The target was a bacterial DUF433 domain-containing protein. The site was largely helical, combining an acidic patch with a neighbouring hydrophobic surface.

Target sequence: MVSEATYPHVTINSKGRPCIDGTRHRVIDIAADHVAHGYSAAQIVEHYPDLTPAQVHAALAYYYDHQDAMDADLMASYSASEHLRGQHTLHPKLAAARQTD

Starting antibody Fv: VH: EVQLQESGPSLVKPSQTLSLTCSVTGDSITSRAWSWIRKFPGNKLEYMGYINYDGKTYYHPSLKSRISITRDTSKNQYYLQLNSVTTEDTATYYCASLSGFVWGAGTTVTVSS VL: DIVLTQSPATLSVTPGDSVSLSCRASQSIGKFLHWYQQKSHESPRLLIKYATTLVSGIPSRFSGSGSGTDFTLSINSVETEDFGMYFCQQAMMLPPTFGGGTKLEIK

Modelled complex:
């Protein structure tokens, strides 16, 4: 069984994490905006001026096709962020990036 | 369709190691994150841990000193080991995909002398 | 750990009634809340993911609402096959945690 999916605009970085090719945006960052905060793909594009609608939709398609693994990564990411917050104040750049309603 | 089936002993003595197997069919074990969850008498559910697609694991902090989750990709199986069991570990044990879209039938394990 | 408090513990209804089950989180979990059904002698079945998304194959009489800390599972016109336990689960922070459950039983 081969599950090697080819997704335009999505690549696996050197740390094994799916990201939008040519950027540092992780698939789980896009997914969190959509599933956790309820933003549409169009609203997500507005928040990331360096991304195209094609890139955002590809990231979401990748997320849904790999949802179990991506949800594990999301939980680990949120838990790590809360741990860092408990140890010291978040860097202003990271705090600004997390300002989504 | 993806199917999961637990197997292992139904009775384990206190201080022994509980060992369970989850056999996965209909999907590759390396394509998802896979969990162990248990249900105590009285309907309390506890998430024990998971093994992710890359083999990395997560364990509930209360179990971390006694739990191990591993896999064998050639058999398409993943495993639970829980060391030093007590009667408080008596429960129905489930394997499940992390998202919860598929669960095994569950296996009841009693810890008793 | 994030504590999920489900209420009521037991709900006794007649088939055809519409019901709402509550799940309250001890801190905000956004929409990272899933609902499961577990009938006697069966494994849990996922009904609603991410607070509001109905899982494929689940009857449309089930719906979910809420975000943050207050969540509701609604069953419009309960059928006899709906009796059993209902659990919420948060999937935002490790460890994932479950609510204590609501038993839906025939009156």
């Amino acid at each position: 069984m081969v599950s090697e999916a080819t997704y335009p605009h999505v690549t696996i970085n050197s740390k094994g994490r799916p990201c939008i090719d040519g950027t540092r945006h992780r698939v789980i960052d896009i997914a969190a905006d959509h599933v956790a905060h309820g933003y549409s793909a169009a609203q997500i594009v507005e928040h990331y001026p360096d991304l195209t609608p094609a890139q955002v939709h590809a990231a979401l398609a990748y997320y849904y096709d790999h949802q179990d693994a991506m949800d594990a990564d999301l939980m680990a990411s949120y838990s790590a962020s809360e741990h860092l917050r408990g140890q010291h104040t978040l860097h202003p750049k990271l705090a600004a990036a997390r300002q989504t309603d | 369709e993806v199917q999961l089936q637990e197997s292992g002993p139904s009775l384990v003595k206190p201080s022994q190691t509980l060992s369970l197997t989850c056999s996965v069919t209909g999907d590759s074990i390396t394509s998802r994150a896979w969990s162990w969850i248990r249900k105590f008498p009285g309907n309390k559910l506890e998430y024990m841990g998971y093994i992710n697609y890359d083999g990395k694991t997560y364990y509930h902090p209360s179990l971390k000193s006694r739990i191990s989750i591993t896999r064998d990709t050639s058999k398409n199986q993943y495993y639970l080991q829980l060391n030093s069991v007590t009667t408080e570990d008596t429960a129905t044990y489930y394997c499940a995909s992390l998202s919860g879209f598929v669960w095994g039938a569950g296996t009841t394990v009693t810890v008793s002398s | 750990d994030i504590v999920l408090t489900q209420s009521p513990a037991t709900l006794s209804v007649t088939p055809g009634d519409s019901v709402s089950l509550s799940c309250r989180a001890s801190q905000s979990i956004g929409k990272f809340l899933h609902w499961y059904q577990q009938k006697s002698h069966e494994s849990p079945r996922l009904l609603i993911k991410y607070a509001t998304t109905l899982v494929s194959g689940i009857p449309s009489r089930f719906s979910g609402s809420g975000s943050g800390t207050d969540f509701t599972l609604s069953i419009n016109s309960v059928e006899t096959e709906d009796f059993g336990m209902y659990f919420c689960q948060q999937a935002m922070m490790l460890p994932p945690t479950f609510g204590g459950g609501t038993k839906l039983e025939i009156k």

Heavy-chain (HC) and light-chain (LC) residues are numbered sequentially along each chain, and residues without a chain label belong to the target. Initially, the HC loops faced the stretch from D68 to M75, while the LC reached V35, A36, Y63 and the helix from Q67 to S79. All structures and binding changes here were computed, not measured.

The first candidate, HC S99G, removed a CDR-H3 serine that hydrogen-bonded to D68. With glycine in place, the binder was predicted to underperform the starting design badly. No reliable pose emerged, perhaps because glycine both deleted the hydroxyl and loosened the loop.

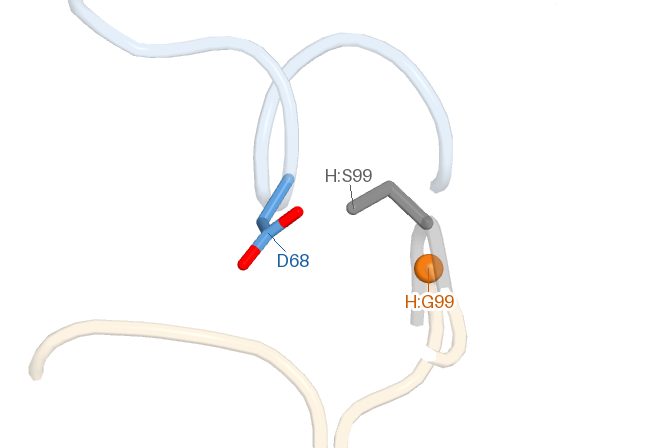
HC S99G near D68, with the old side chain in gray, the new one in orange and target residues in blue. In every panel, a dashed line is a polar contact in that particular model; the text counts only contacts that most of the models share.

HC Y53N replaced a CDR-H2 tyrosine resting on A69. Binding probably improved, and this variant became the running best. Asparagine still touched A69, while HC S97 gained a hydrogen bond to D68 and HC S99 switched its bond from D68 to D71. The smaller residue may have let CDR-H3 settle differently against the aspartates.

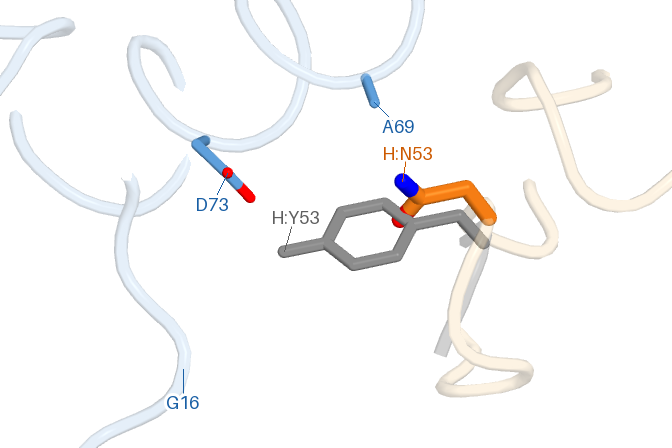
HC Y53N with G16, A69 and D73.

LC M93L changed a CDR-L3 methionine lying against Y78, S79 and E82. Predicted affinity rose, and the substitution was carried forward. Leucine kept Y78 and E82 but released S79. Being less flexible, it may have cost less to order against the tyrosine ring.

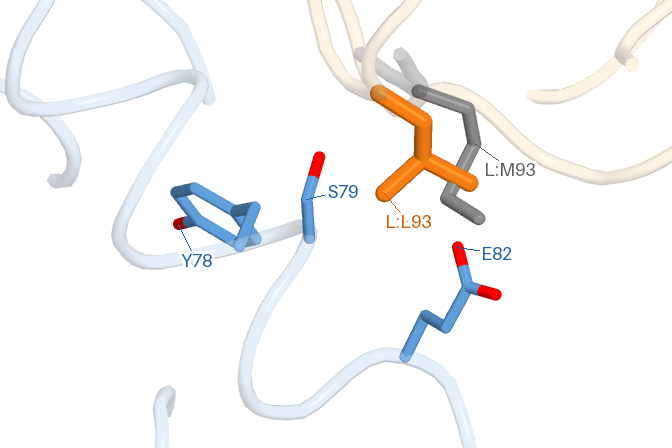
LC M93L with Y78, S79 and E82.

HC N53Y put tyrosine back in place of the asparagine touching A69. The modelled interaction was weakened. The A69 contact survived and HC S99 regained its D68 bond, but HC S97 lost its own, and HC S99 let go of the Q67 backbone. This again suggested that the ring affected how CDR-H3 sat.

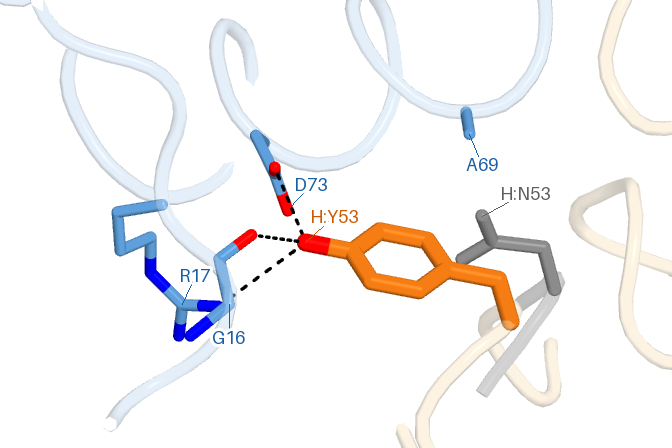
HC N53Y with G16, R17, A69 and D73.

HC N52L + HC S99T altered an asparagine hydrogen-bonded to D73 and the serine bonded to Q67, D68 and D71. The pair was predicted to fall far short of the running best and gave no dependable pose. Leucine could not donate a side-chain hydrogen bond, and threonine's methyl may have crowded the loop, but their effects were inseparable.

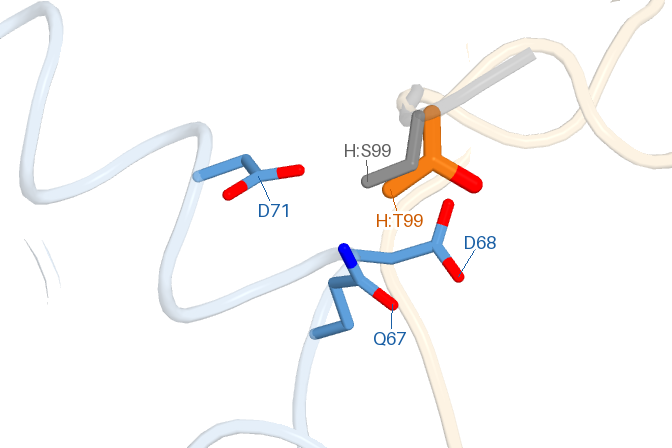
HC S99T with Q67, D68 and D71, the variant laid onto the earlier design's pose.

LC A91R enlarged a CDR-L3 alanine that only grazed M75. Binding probably deteriorated. Arginine packed against M75 without forming a salt bridge to nearby D71, and the CDR-H3 bonds shifted much as they had with HC N53Y. Its bulk plausibly disturbed that loop.

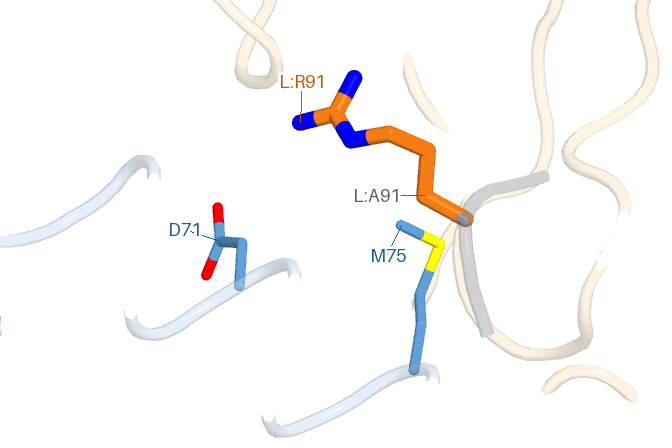
LC A91R with D71 and M75.

HC Y50T + LC F32V shrank two aromatics, the first lying on A72 and the second on A36 and Y78. Computed affinity fell sharply, and the complex could not be placed with confidence. The short side chains probably left hydrophobic surface uncovered, though either substitution could have been responsible.

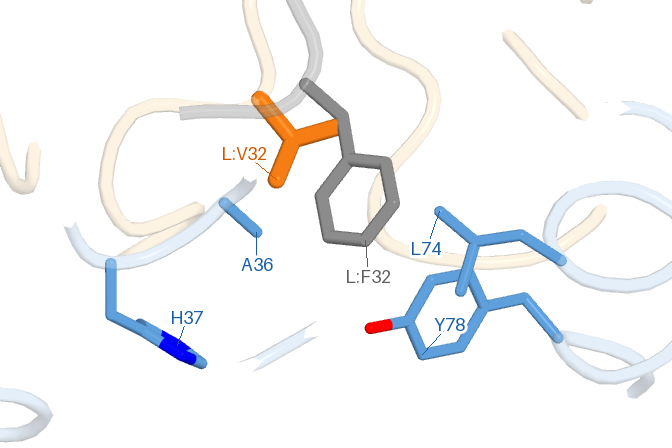
LC F32V with A36, H37, L74 and Y78.

LC Y50S trimmed a CDR-L2 tyrosine that covered V35 and A36 and hydrogen-bonded to Y63 and D71. The predicted interaction was roughly preserved, and the running best stood. Serine merely brushed V35, but LC F32 picked up V35, LC K49 reached Q67 and HC S99 bonded to the D68 backbone, which may have compensated.

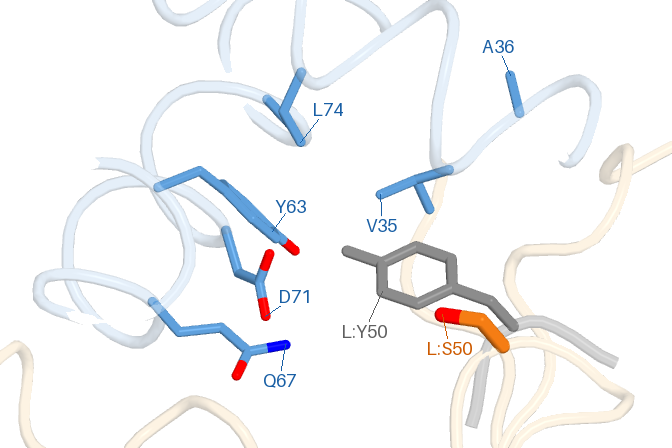
LC Y50S with V35, A36, Y63, Q67, D71 and L74.

HC S97T + LC G30L changed the CDR-H3 serine bonded to D68 and a CDR-L1 glycine that scarcely reached A36. The pair was predicted to outperform the running best, and both were kept. Threonine hardly touched D68, though HC L98 and HC S99 added contacts there. Leucine lay against H37 and Y78, and LC F32 reached L74. Broader hydrophobic coverage was a plausible explanation, although this candidate alone could not divide the credit.

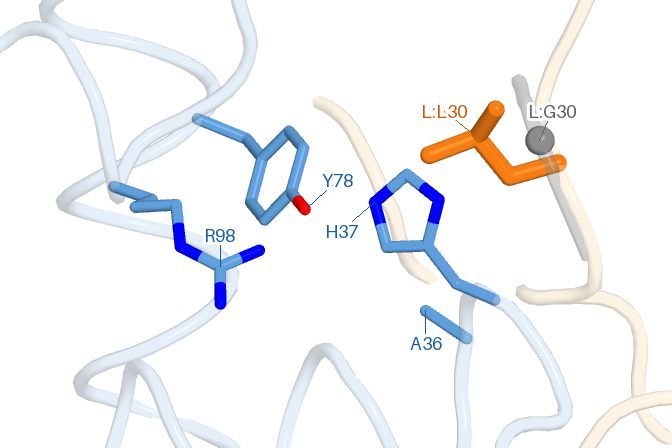
LC G30L with A36, H37, Y78 and R98.

HC G100Y put a ring on a CDR-H3 glycine at the fringe of D68. Binding probably deteriorated severely. Tyrosine found no lasting target contact, while HC F101 lost Q67, LC K49 lost its salt bridge to D71 and LC A91 lost M75. The loop may have needed glycine's small size or backbone freedom.

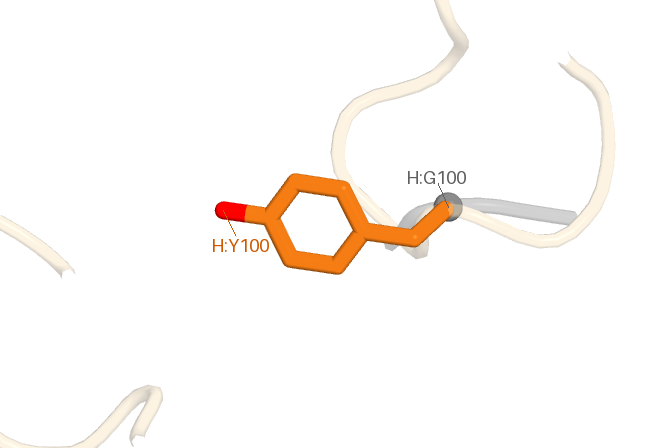
HC G100Y, with no target residue close enough to be drawn.

LC Q27Y + LC F32W replaced a glutamine skimming E82 and the phenylalanine against A36, L74 and Y78. Predicted affinity dropped steeply. Tyrosine made no stable contact and tryptophan kept the same partners, but LC L30 lost Y78, and HC S99 and HC F101 lost Q67. The larger indole may have displaced its neighbours, though it was never tested alone.

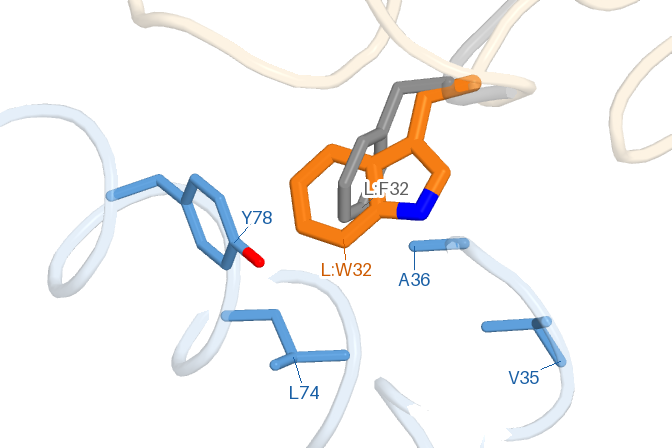
LC F32W with V35, A36, L74 and Y78.

LC P96I exchanged the CDR-L3 proline sitting on M75. The modelled interaction was greatly weakened. Isoleucine still met M75, yet HC L98 and HC S99 lost their backbone hydrogen bonds to D68, and HC S99 also lost Q67. Proline probably held CDR-L3 in a shape that supported CDR-H3.

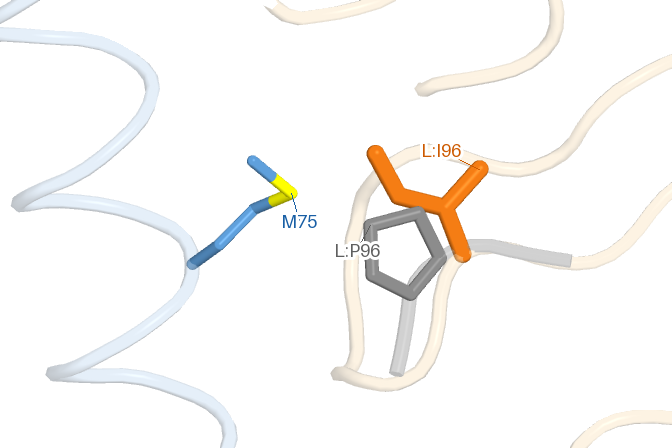
LC P96I with M75.

LC K31R changed a CDR-L1 lysine that touched A36 and bonded to it backbone to backbone. The variant was predicted to about match the running best and was not adopted. Arginine kept both contacts and extended to H37 and G38. The main-chain bond, available to either residue, probably mattered more than the extra reach.

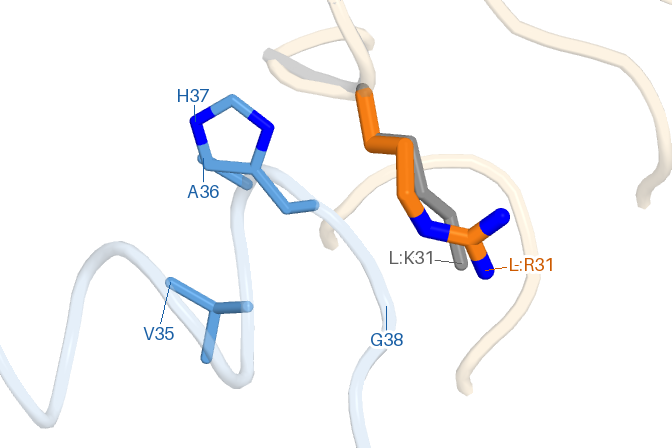
LC K31R with V35, A36, H37 and G38.

LC K49I replaced the framework lysine salt-bridged to D71. Binding probably persisted almost unchanged, so lysine stayed. Isoleucine only grazed Q67, and LC A91 lost M75. The salt bridge apparently contributed little, perhaps because D71 had other polar partners.

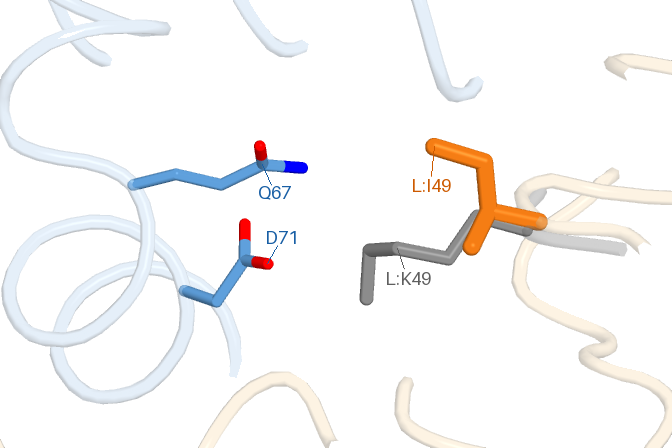
LC K49I with Q67 and D71.

HC T97H enlarged the threonine at the edge of D68. Computed affinity fell. Histidine remained marginal to D68, while HC L98 lost its packing there and HC S99 lost its bonds to Q67 and D71. The ring probably pushed the loop out of position.

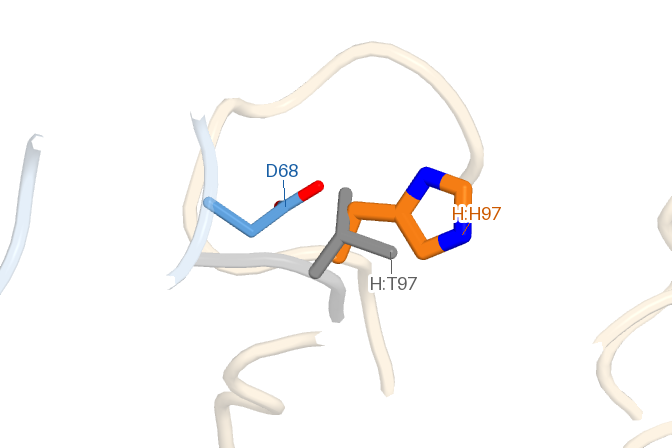
HC T97H with D68.

HC T97S returned that lightly contacting threonine to serine. The predicted interaction was essentially preserved, and threonine remained. Serine regained its D68 bond, while HC L98 and HC S99 each gave up a contact there. With the two small residues seemingly interchangeable, LC G30L probably accounted for the earlier joint gain.

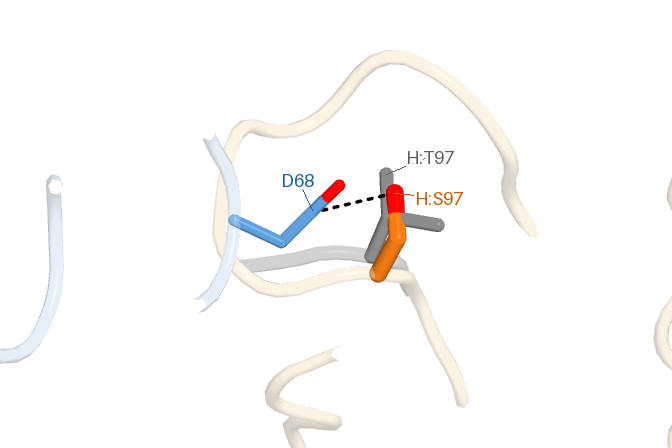
HC T97S with D68.

LC L30I + LC Y50V altered the leucine on H37 and Y78 and the tyrosine contacting V35, Y63 and D71. The pair was predicted to underperform the running best. Isoleucine added A36 and valine kept only V35, while LC K31 lost its backbone bond to A36. Since serine had been tolerated at LC 50, the missing tyrosine bonds seemed an insufficient explanation. Branching near the backbone at either position may have shifted CDR-L1.

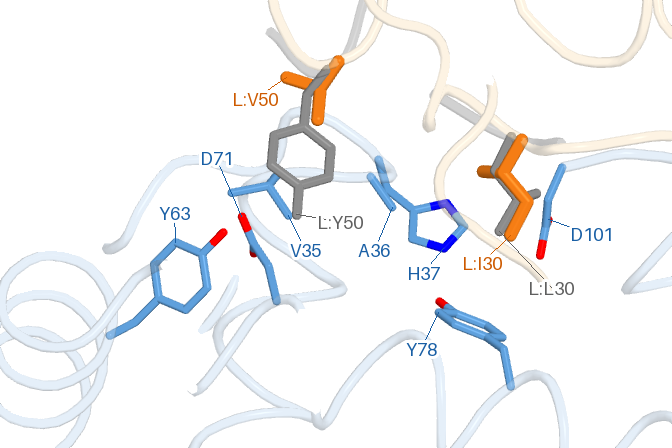
LC L30I + LC Y50V with V35, A36, H37, Y63, D71 and Y78.

The best design overall carried HC Y53N + HC S97T + LC G30L + LC M93L. It was predicted to bind far better than the starting Fv, with a confidently modelled interface.

Final sequence: VH: EVQLQESGPSLVKPSQTLSLTCSVTGDSITSRAWSWIRKFPGNKLEYMGYINNDGKTYYHPSLKSRISITRDTSKNQYYLQLNSVTTEDTATYYCATLSGFVWGAGTTVTVSS VL: DIVLTQSPATLSVTPGDSVSLSCRASQSILKFLHWYQQKSHESPRLLIKYATTLVSGIPSRFSGSGSGTDFTLSINSVETEDFGMYFCQQAMLLPPTFGGGTKLEIK

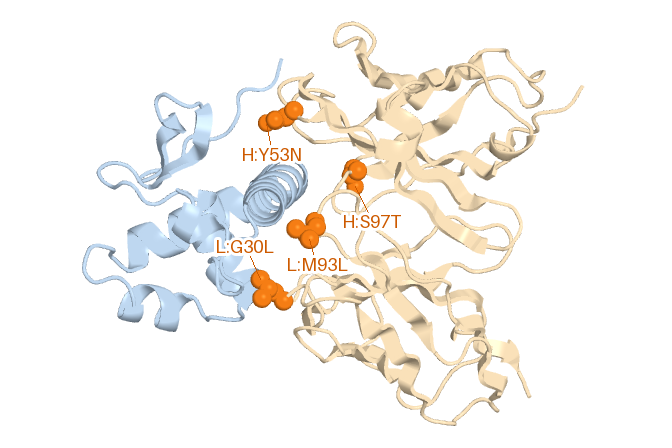
The final complex, with the target in pale blue, the binder in pale orange and side chains that differ from the start as orange spheres.

The predictions favored a binder that met the acidic patch with a compact, hydrogen-bonding CDR-H3. That meant serine at HC 99 against Q67, D68 and D71, leucine at HC 98 spanning D68 to M75, serine or threonine at HC 97, and glycine at HC 100. Asparagine was preferred to tyrosine at HC 53. HC R32 paired with D68, HC N52 bonded to D73 and HC Y50 covered A72, though none was tested alone.

On the hydrophobic side, the predictions favored leucines at LC 30 and LC 93 around Y78, and proline at LC 96 against M75. Phenylalanine at LC 32 appeared worth keeping, though it was only changed in pairs. LC 31, LC 49 and LC 50 each tolerated a substitution. The main things to avoid were glycine at HC 99 and added bulk at HC 97, HC 100 or LC 91, where larger side chains were predicted to weaken binding and cost contacts made by other residues.